Minibinder design against a cyclophilin TM1367-like domain

The target is a cyclophilin TM1367-like domain-containing protein from Chloroflexota.

Target sequence: MSDKKIVIQTGDITLNAILFDTSTANKIFNQLPITSLGNRWGDEIYFSIDISDELKDESTDLFNVGDLAFWPPGNAFCIFWGPTPASEKDEIRAASPANLIGQIIDNPLELSSISSGEEIIIKVSE

Starting binder sequence: QSPEVQKLFEEILALIRKGKLAKESAEDQVLVLNFLSLVAKGEEVSEEQVAKVEAVKAEMEAQ

In silico complex, binder last:
């Protein structure tokens, strides 16, 4: 199966990303486009989506720069680009485990200026 | 934020780093994250929210 290409848009920022071939990621892909309001938490932005799922084998509470994840407790799409309030040192730590669902291809540090309340659009790449 | 709220914030983060939040209900995990987000932004936290988060903290400590 080929990777599923998506675009993340917020304000003037456009970032290419991929969703992996996991059951959680496939559920999300099938519901695109998604528009929601972001909640900033350190160098993470997250937002609720109309999808539920359980923790999967790909779940972890430590992530890499540009990782995309789904957090089951809040049904949240999560975008990481640096440390969160839960992090120690330079690690990227979620509040609790989330399913790894994808990765930003472009430079995720462009998100450093995003604020809570910004509209975020996730859509299929052409 | 009051000294009490700031102390609660730090105690919760310490428990999160020990993996304790993951064992709580989905509702309580969302409640804790909402509290942490408000404190991190310097926004107001109600007495009701503080009381609820204190209860979840006690549950995590009892693990």
């Amino acid at each position: 199966m080929s990777d599923k290409k998506i675009v993340i848009q917020t304000g003037d920022i456009t970032l290419n990303a991929i969703l992996f071939d996991t059951s959680t990621a496939n559920k999300i892909f099938n519901q695109l486009p998604i528009t929601s309001l972001g909640n900033r938490w350190g160098d993470e932005i997250y937002f609720s989506i109309d999808i539920s799922d359980e923790l999967k084998d790909e779940s972890t509470d430590l992530f890499n720069v540009g990782d995309l994840a789904f957090w089951p407790p809040g049904n949240a799409f999560c975008i990481f680009w640096g440390p969160t309030p839960a992090s120690e040192k330079d690690e990227i730590r979620a509040a609790s485990p989330a399913n790894l669902i994808g990765q930003i291809i472009d430079n995720p540090l462009e998100l450093s200026s995003i604020s809570s309340g910004e509209e975020i659009i996730i859509k299929v790449s052409e | 934020q009051s000294p009490e709220v700031q102390k609660l914030f730090e105690e919760i983060l310490a428990l999160i780093r020990k993996g304790k939040l993951a064992k709580e209900s989905a509702e309580d995990q969302v409640l804790v994250l909402n509290f942490l987000s408000l404190v991190a932004k310097g926004e107001e936290v109600s007495e009701e929210q503080v009381a609820k988060v204190e209860a979840v903290k006690a549950e995590m400590e009892a693990q």

All structures and outcomes here come from comparing computed models of the complex, and none is measured.

Trial 1. Two changes are made to the starting binder: Leu13Met in helix 1 and Leu33His in helix 2. Leu13 rests on the target's Pro85 and Ala86, and Leu33 on its aromatic cluster of Trp41, Tyr46 and Trp71. The predicted outcome for binding is a large decline. The variant has no reliable placement on the target, so its contacts are unknown. Disturbing two hydrophobic contacts at once may be the cause, but neither change can be singled out.

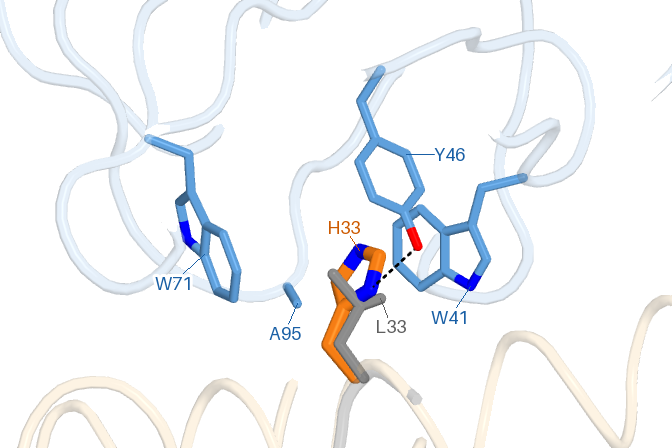
Leu33His near target Trp41, Tyr46 and Trp71, with the old side chain in gray, the new one in orange and target residues in blue. These views use one predicted model apiece and draw its polar contacts as dashes; the text follows the consensus of the predictions, so the two can differ.

Trial 2. The changes are Leu13Trp, Arg17Met and Lys41Asn. Leu13 and Arg17 share the target loop at Pro85 and Ala86, where the arginine hydrogen-bonds to the backbone and also touches Glu88. Binder Lys41, in helix 2, only grazes target Ser116. Relative to the running best, still the starting design, the variant is predicted to bind much worse. No dependable complex emerges. Methionine cannot donate arginine's side-chain hydrogen bonds, and tryptophan may crowd the loop.

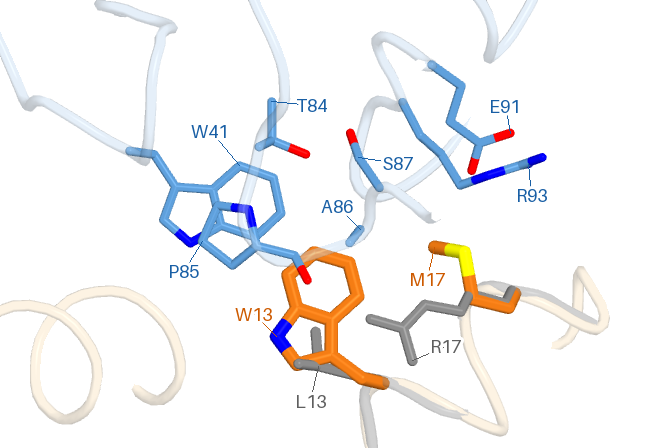
Arg17Met and Leu13Trp, overlaid on the earlier pose, near target Pro85, Ala86 and Ser87.

Trial 3. Gln29Phe replaces a helix 2 residue that lies against target Trp71 and Pro73 and hydrogen-bonds to Ser96. With this change, the binder's modelled hold on the target loosens. Phe29 meets target Trp71 and Gly74, the Ser96 bond is gone, and the binder shifts. Binder Leu21, Leu33 and Ala40 gain contacts, but Leu13 leaves target Pro85, and Arg17 loses both Pro85 and Glu88. The glutamine probably helps set an alignment that suits both helices.

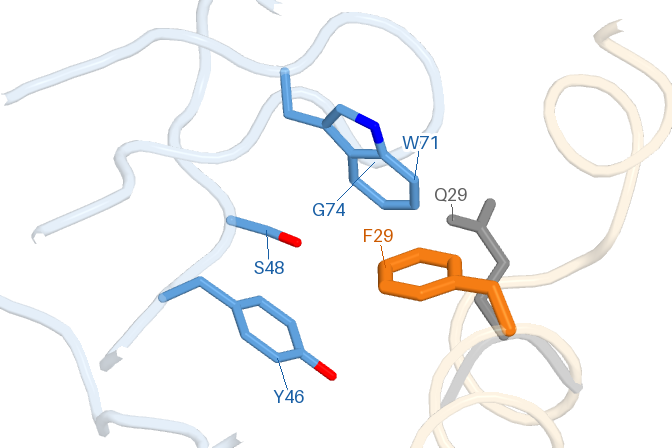
Gln29Phe near target Tyr46, Trp71 and Gly74, with the old binder overlaid on the new pose.

Trial 4. Leu13Phe alone puts a ring in place of the leucine on target Pro85 and Ala86. The variant is expected to lose much of its affinity for the target. Its position is too uncertain to show contacts. Since phenylalanine is also hydrophobic, shape seems to matter here, which would fit the variants carrying methionine and tryptophan too.

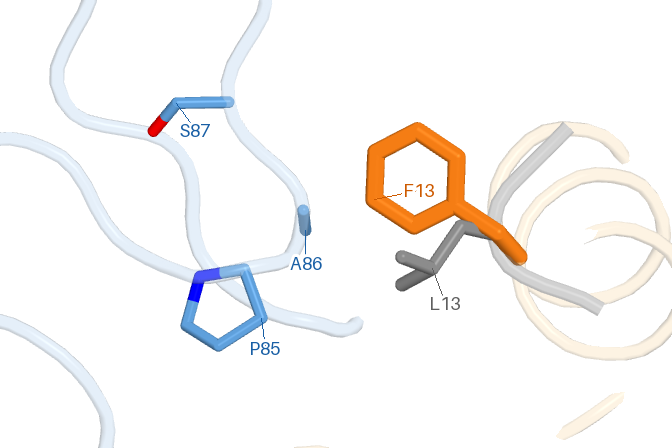
Leu13Phe beside target Pro85, Ala86 and Ser87.

Trial 5. One change is made in helix 2: Ser37Thr, at a serine that hydrogen-bonds to target Tyr46. The computed outcome for binding is a large improvement, and the variant becomes the running best. Thr37 makes the same bond, so the contacts do not explain the gain. The added methyl group may restrict the side chain and keep its hydroxyl aimed at the tyrosine.

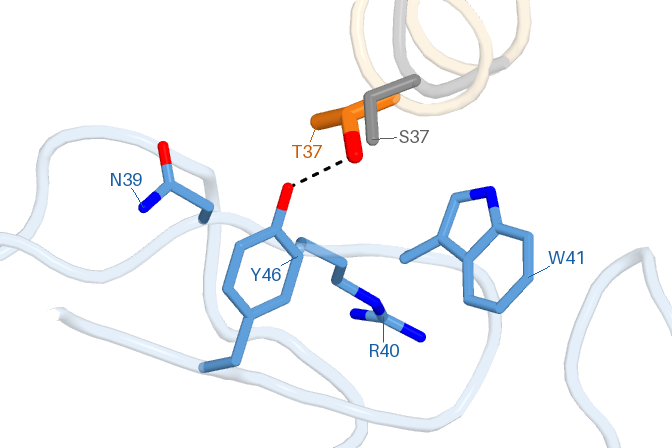
Ser37Thr with target Asn39, Arg40, Trp41 and Tyr46.

Trial 6. Ala22His, Thr37Ser and Lys41Gln are made together. Ala22, in the loop between helices 1 and 2, brushes target Ser96 and Pro97, while Thr37 bonds to target Tyr46 and Lys41 rests on target Ser116. Relative to the running best, the variant is predicted to bind worse. His22 lies on target Pro97, Ser37 keeps the tyrosine bond, and Gln41 bonds to the backbone of target Arg40. Given trial 5, giving up the threonine is the likeliest cost.

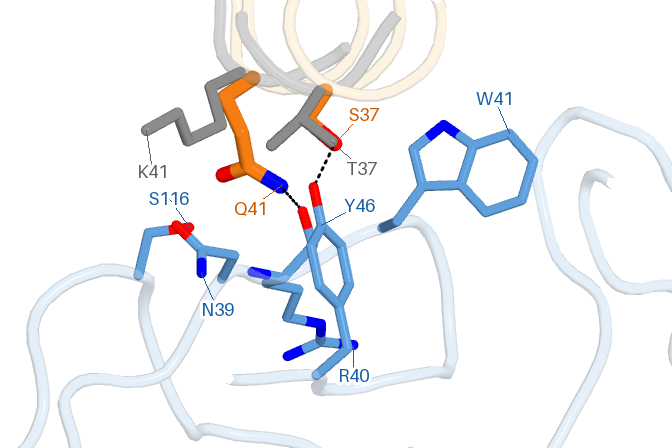
Thr37Ser and Lys41Gln with target Arg40, Tyr46 and Ser116.

Trial 7. Leu33Gln places an amide where leucine meets target Trp41, Tyr46 and Trp71. With this change, the predicted hold loosens sharply, and the binder finds no convincing position. In this version of the binder, the leucine's nonpolar contact with the rings may be support that the rest of the interface cannot spare.

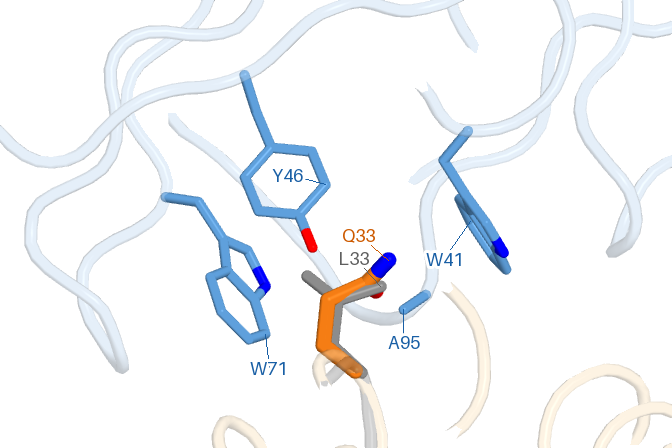
Leu33Gln, overlaid on the earlier pose, with target Trp41, Tyr46 and Trp71.

Trial 8. The changes are Leu33Met at the aromatic cluster, Thr37Ser at the bond to target Tyr46, and Ala55Lys in helix 3, where the alanine has no lasting target contact. The variant is expected to lose affinity. Met33 keeps all three rings and reaches target Ala95, Ser37 retains its bond, and Lys55 stays off the interface. Binder Leu13, however, loses target Ala86. The return to serine could account for the decline, leaving methionine's own effect unclear.

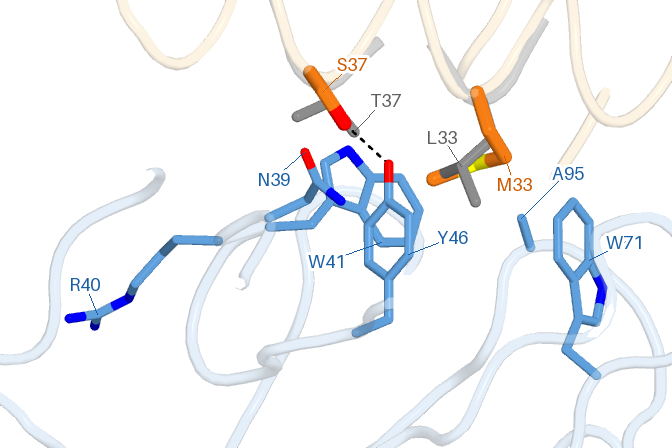
Leu33Met and Thr37Ser with target Trp41, Tyr46, Trp71 and Ala95.

Trial 9. Three changes are made: Ala22Tyr, Leu33Ile and Thr37Val. The old residues respectively skim target Ser96 and Pro97, sit on the aromatic cluster, and bond to target Tyr46. The predicted outcome is a steep decline in binding, with no trustworthy pose. Valine has threonine's shape without its hydroxyl, so the lost hydrogen bond is one plausible contributor among the three changes.

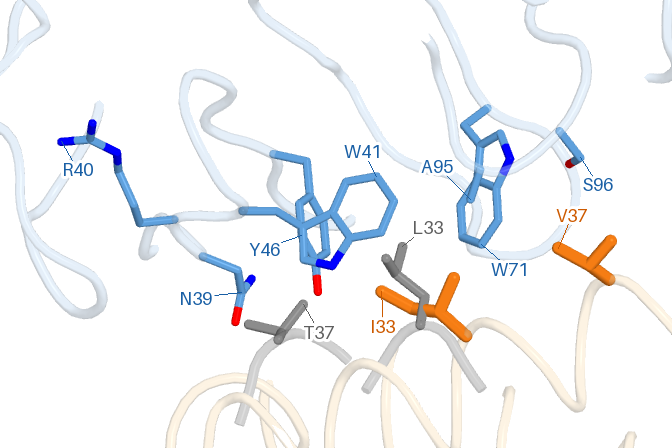
Leu33Ile and Thr37Val with target Trp41, Tyr46 and Trp71.

Trial 10. Ala22Arg alone alters the loop residue that lightly touches target Ser96 and Pro97. Relative to the running best, it is computed to bind far worse. The binder cannot be placed with confidence. A long, charged side chain may be hard to accommodate where the two loops meet, though there are no contacts to confirm this.

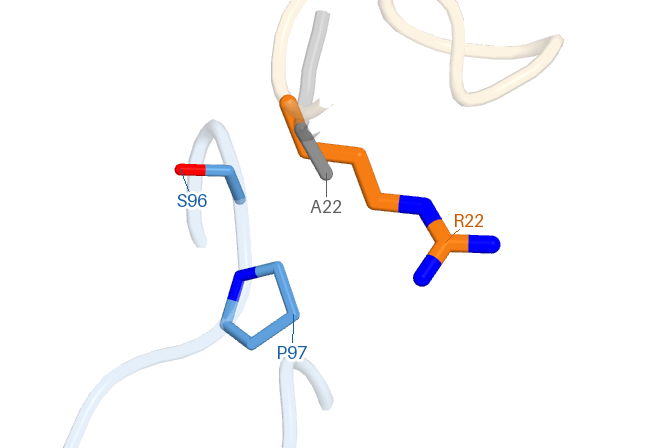
Ala22Arg beside target Ser96 and Pro97.

Trial 11. Ala22Pro is combined with Leu36Trp and Ala40Leu in helix 2. Ala22 grazes target Ser96 and Pro97, Leu36 leans on target Trp41, and Ala40 just reaches that ring and target Pro85. With these changes, the modelled hold loosens greatly, and the arrangement of the complex is uncertain. Two larger side chains may crowd target Trp41, or proline may reshape the binder's loop.

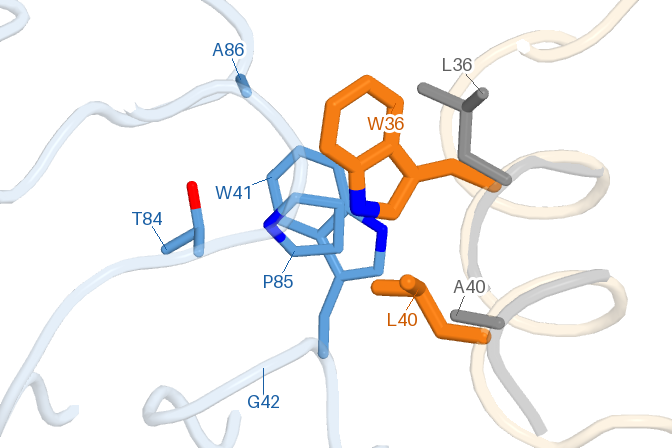
Leu36Trp and Ala40Leu, overlaid on the earlier pose, with target Trp41, Gly42 and Pro85.

Trial 12. Leu33Ile is made alone, at the contact with target Trp41, Tyr46 and Trp71. The variant is predicted to lose a great deal of affinity. Ile33 still touches those rings and adds target Ala95, but target Ala86 loses its contact with binder Leu13 and its hydrogen bond from Arg17. Branching closer to the backbone may alter how helix 2 sits, at a cost to helix 1.

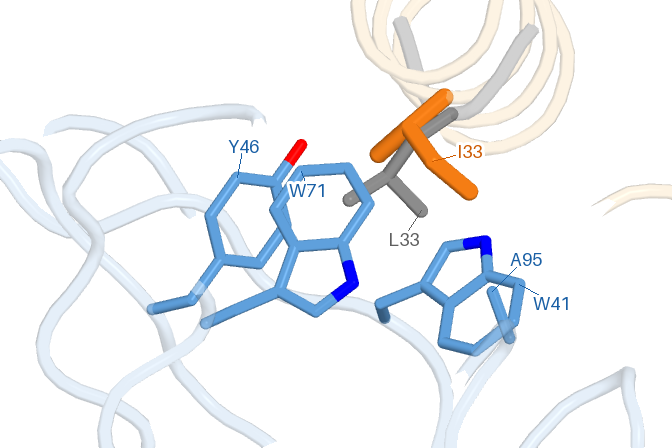
Leu33Ile with target Trp41, Tyr46, Trp71 and Ala95.

Trial 13. Helix 2 receives Leu33Pro, Asn34Pro and Thr37Asn. Leu33 covers the aromatic cluster, Asn34 brushes target Tyr46, and Thr37 bonds to that tyrosine. The computed outcome for binding is a large decline, without a credible pose. Proline lacks the backbone hydrogen that a helix needs, so two in succession probably distort this one.

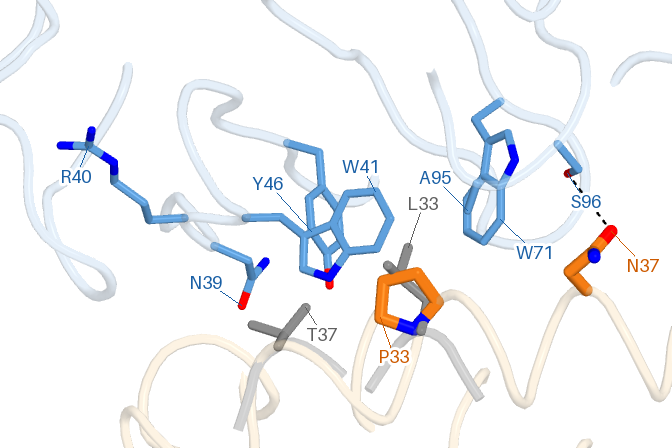
Leu33Pro and Thr37Asn with target Trp41, Tyr46 and Trp71.

Trial 14. Val30Ala shortens a helix 2 side chain lying on target Trp71 and Pro73. Relative to the running best, it is predicted to bind much worse. No reliable placement results. Alanine is presumably too small to cover this nonpolar patch.

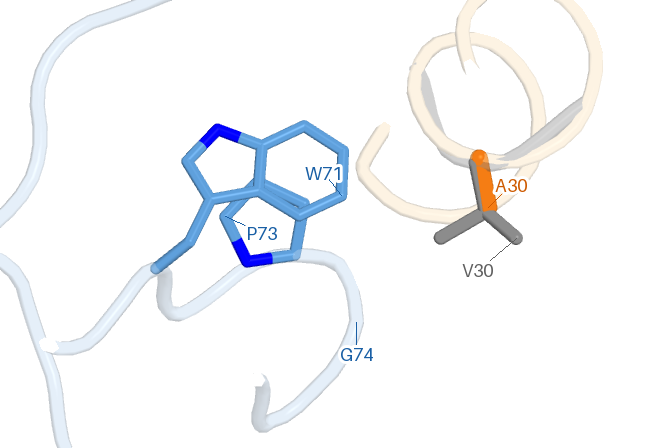
Val30Ala, overlaid on the earlier pose, with target Trp71, Pro73 and Gly74.

Trial 15. Arg17Tyr replaces the arginine that bonds to the backbone of target Pro85 and Ala86 and lies along Ala86 and Glu88. With this change, the predicted hold becomes far looser, and the binder's position is unresolved. Tyrosine's lone hydroxyl on a rigid ring is probably a poor substitute for a guanidinium group that can reach neighbouring carbonyls.

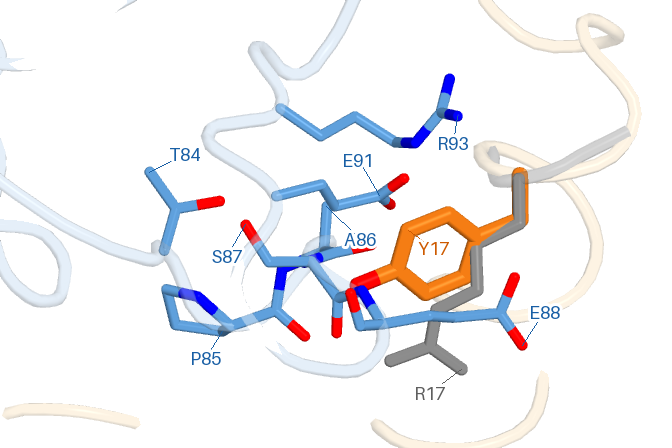
Arg17Tyr, overlaid on the earlier pose, with target Pro85, Ala86 and Glu88.

Trial 16. The changes are Ala14Lys in helix 1 and Glu47Pro in helix 3, at positions with no consistent target contact. The variant is expected to gain affinity and becomes the running best, keeping Thr37. Neither new residue engages the target, so the contacts offer no explanation. Proline near the start of helix 3 or lysine on the surface might steady the binder's own fold.

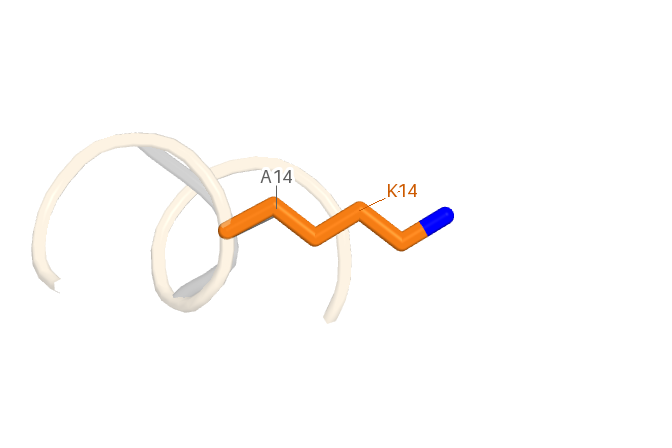
Ala14Lys, with no target residue near enough to draw.

Trial 17. Three changes are made in helix 2: Leu33Gln, Ala40Asp and Lys41Gly. Leu33 sits on the aromatic cluster, Ala40 skims target Trp41 and Pro85, and Lys41 touches target Ser116. The predicted outcome for binding is an improvement, and all three enter the running best. Gln33 keeps the ring contacts, and Gly41 makes no steady contact. Asp40 presses against target Trp41 and Pro85 and hydrogen-bonds to the backbone of Gly42. Binder Phe9 now reaches target Pro85, and the backbone of Leu36 bonds to target Trp41. This added anchoring may let the interface accept the glutamine that fared badly in trial 7, although no change is isolated and the binder also carries those from trial 16.

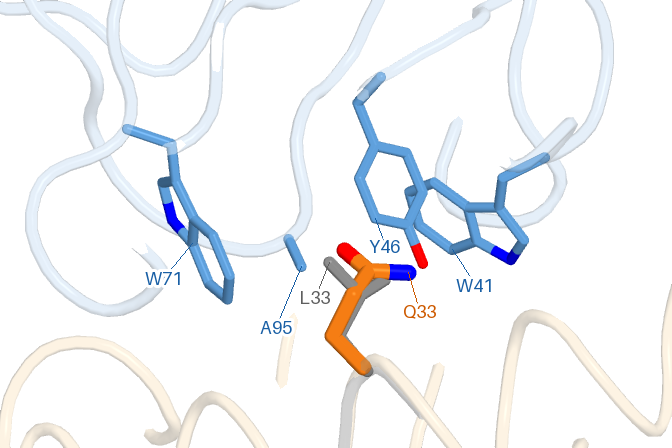
Leu33Gln with target Trp41, Tyr46, Trp71 and Ala95.

Trial 18. Phe9Asp replaces the helix 1 ring that touches target Pro85. Relative to the running best, it is predicted to bind about the same, and it is not kept. Asp9 has no stable target contact, and the backbone bond from Leu36 to target Trp41 disappears. Both lost interactions therefore seem to contribute little.

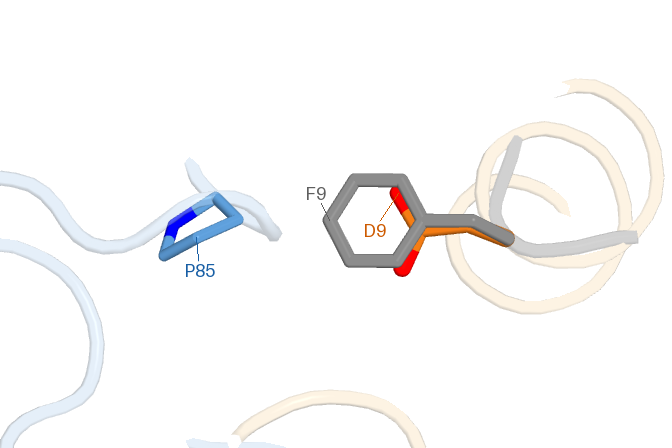
Phe9Asp near target Pro85.

Trial 19. Phe9Met, Arg17Lys and Ala22Thr are made together. Phe9 touches target Pro85, Arg17 bonds to the backbone of that same loop, and Ala22 now rests on target Pro97. With these changes, the modelled hold loosens severely, leaving no dependable pose. Since position 9 tolerates aspartate, the likelier causes are lysine's more limited hydrogen bonding or threonine's fit in the binder loop.

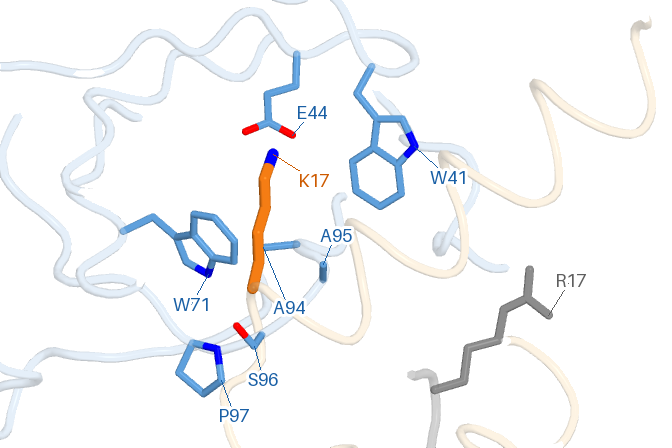
Arg17Lys, overlaid on the earlier pose, with target residues including Trp41, Trp71 and Ala95.

The best design overall comes from trial 17. It carries Ala14Lys, Leu33Gln, Ser37Thr, Ala40Asp, Lys41Gly and Glu47Pro, and is predicted to bind far better than the starting design, through a confidently modelled interface.

Final binder sequence: QSPEVQKLFEEILKLIRKGKLAKESAEDQVLVQNFLTLVDGGEEVSPEQVAKVEAVKAEMEAQ

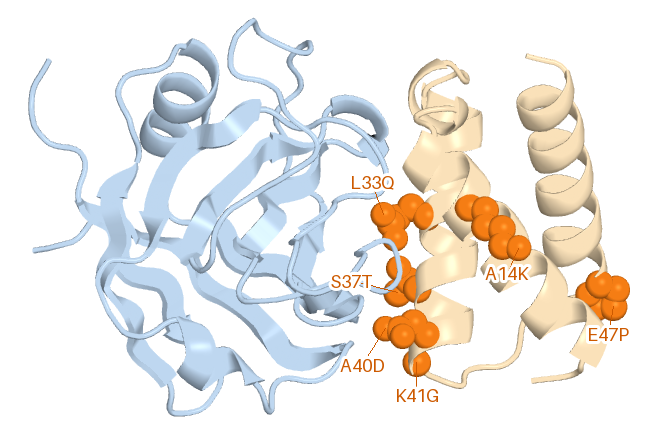
The final complex, with the target in pale blue, the binder in pale orange and side chains that differ from the start as orange spheres.

The predictions favor a binder that lays helix 2 across the target's Trp41, Tyr46, Trp71 and Pro73. Single changes support glutamine at binder position 29, bonding to target Ser96, valine over alanine at 30, and threonine over serine at 37, bonding to target Tyr46. Position 33 depends on its surroundings: leucine is preferred to isoleucine or glutamine as lone changes, yet glutamine serves in the design with Asp40 and Gly41, where the aspartate bonds to the target backbone.

On helix 1, the models favor leucine at 13 and arginine at 17 to hold the target loop at Pro85 and Ala86, while Phe9 appears dispensable. Binder Ile16, Leu21, Ala26 and Leu36 add nonpolar contacts whose separate worth is untested, and no variant replacing Ala22 does better. The predictions argue against aromatic rings at 13, 17 and 29, arginine at 22 and, less directly, prolines within helix 2. They also discourage gaining a local contact at the expense of helix 1's grip on the target loop.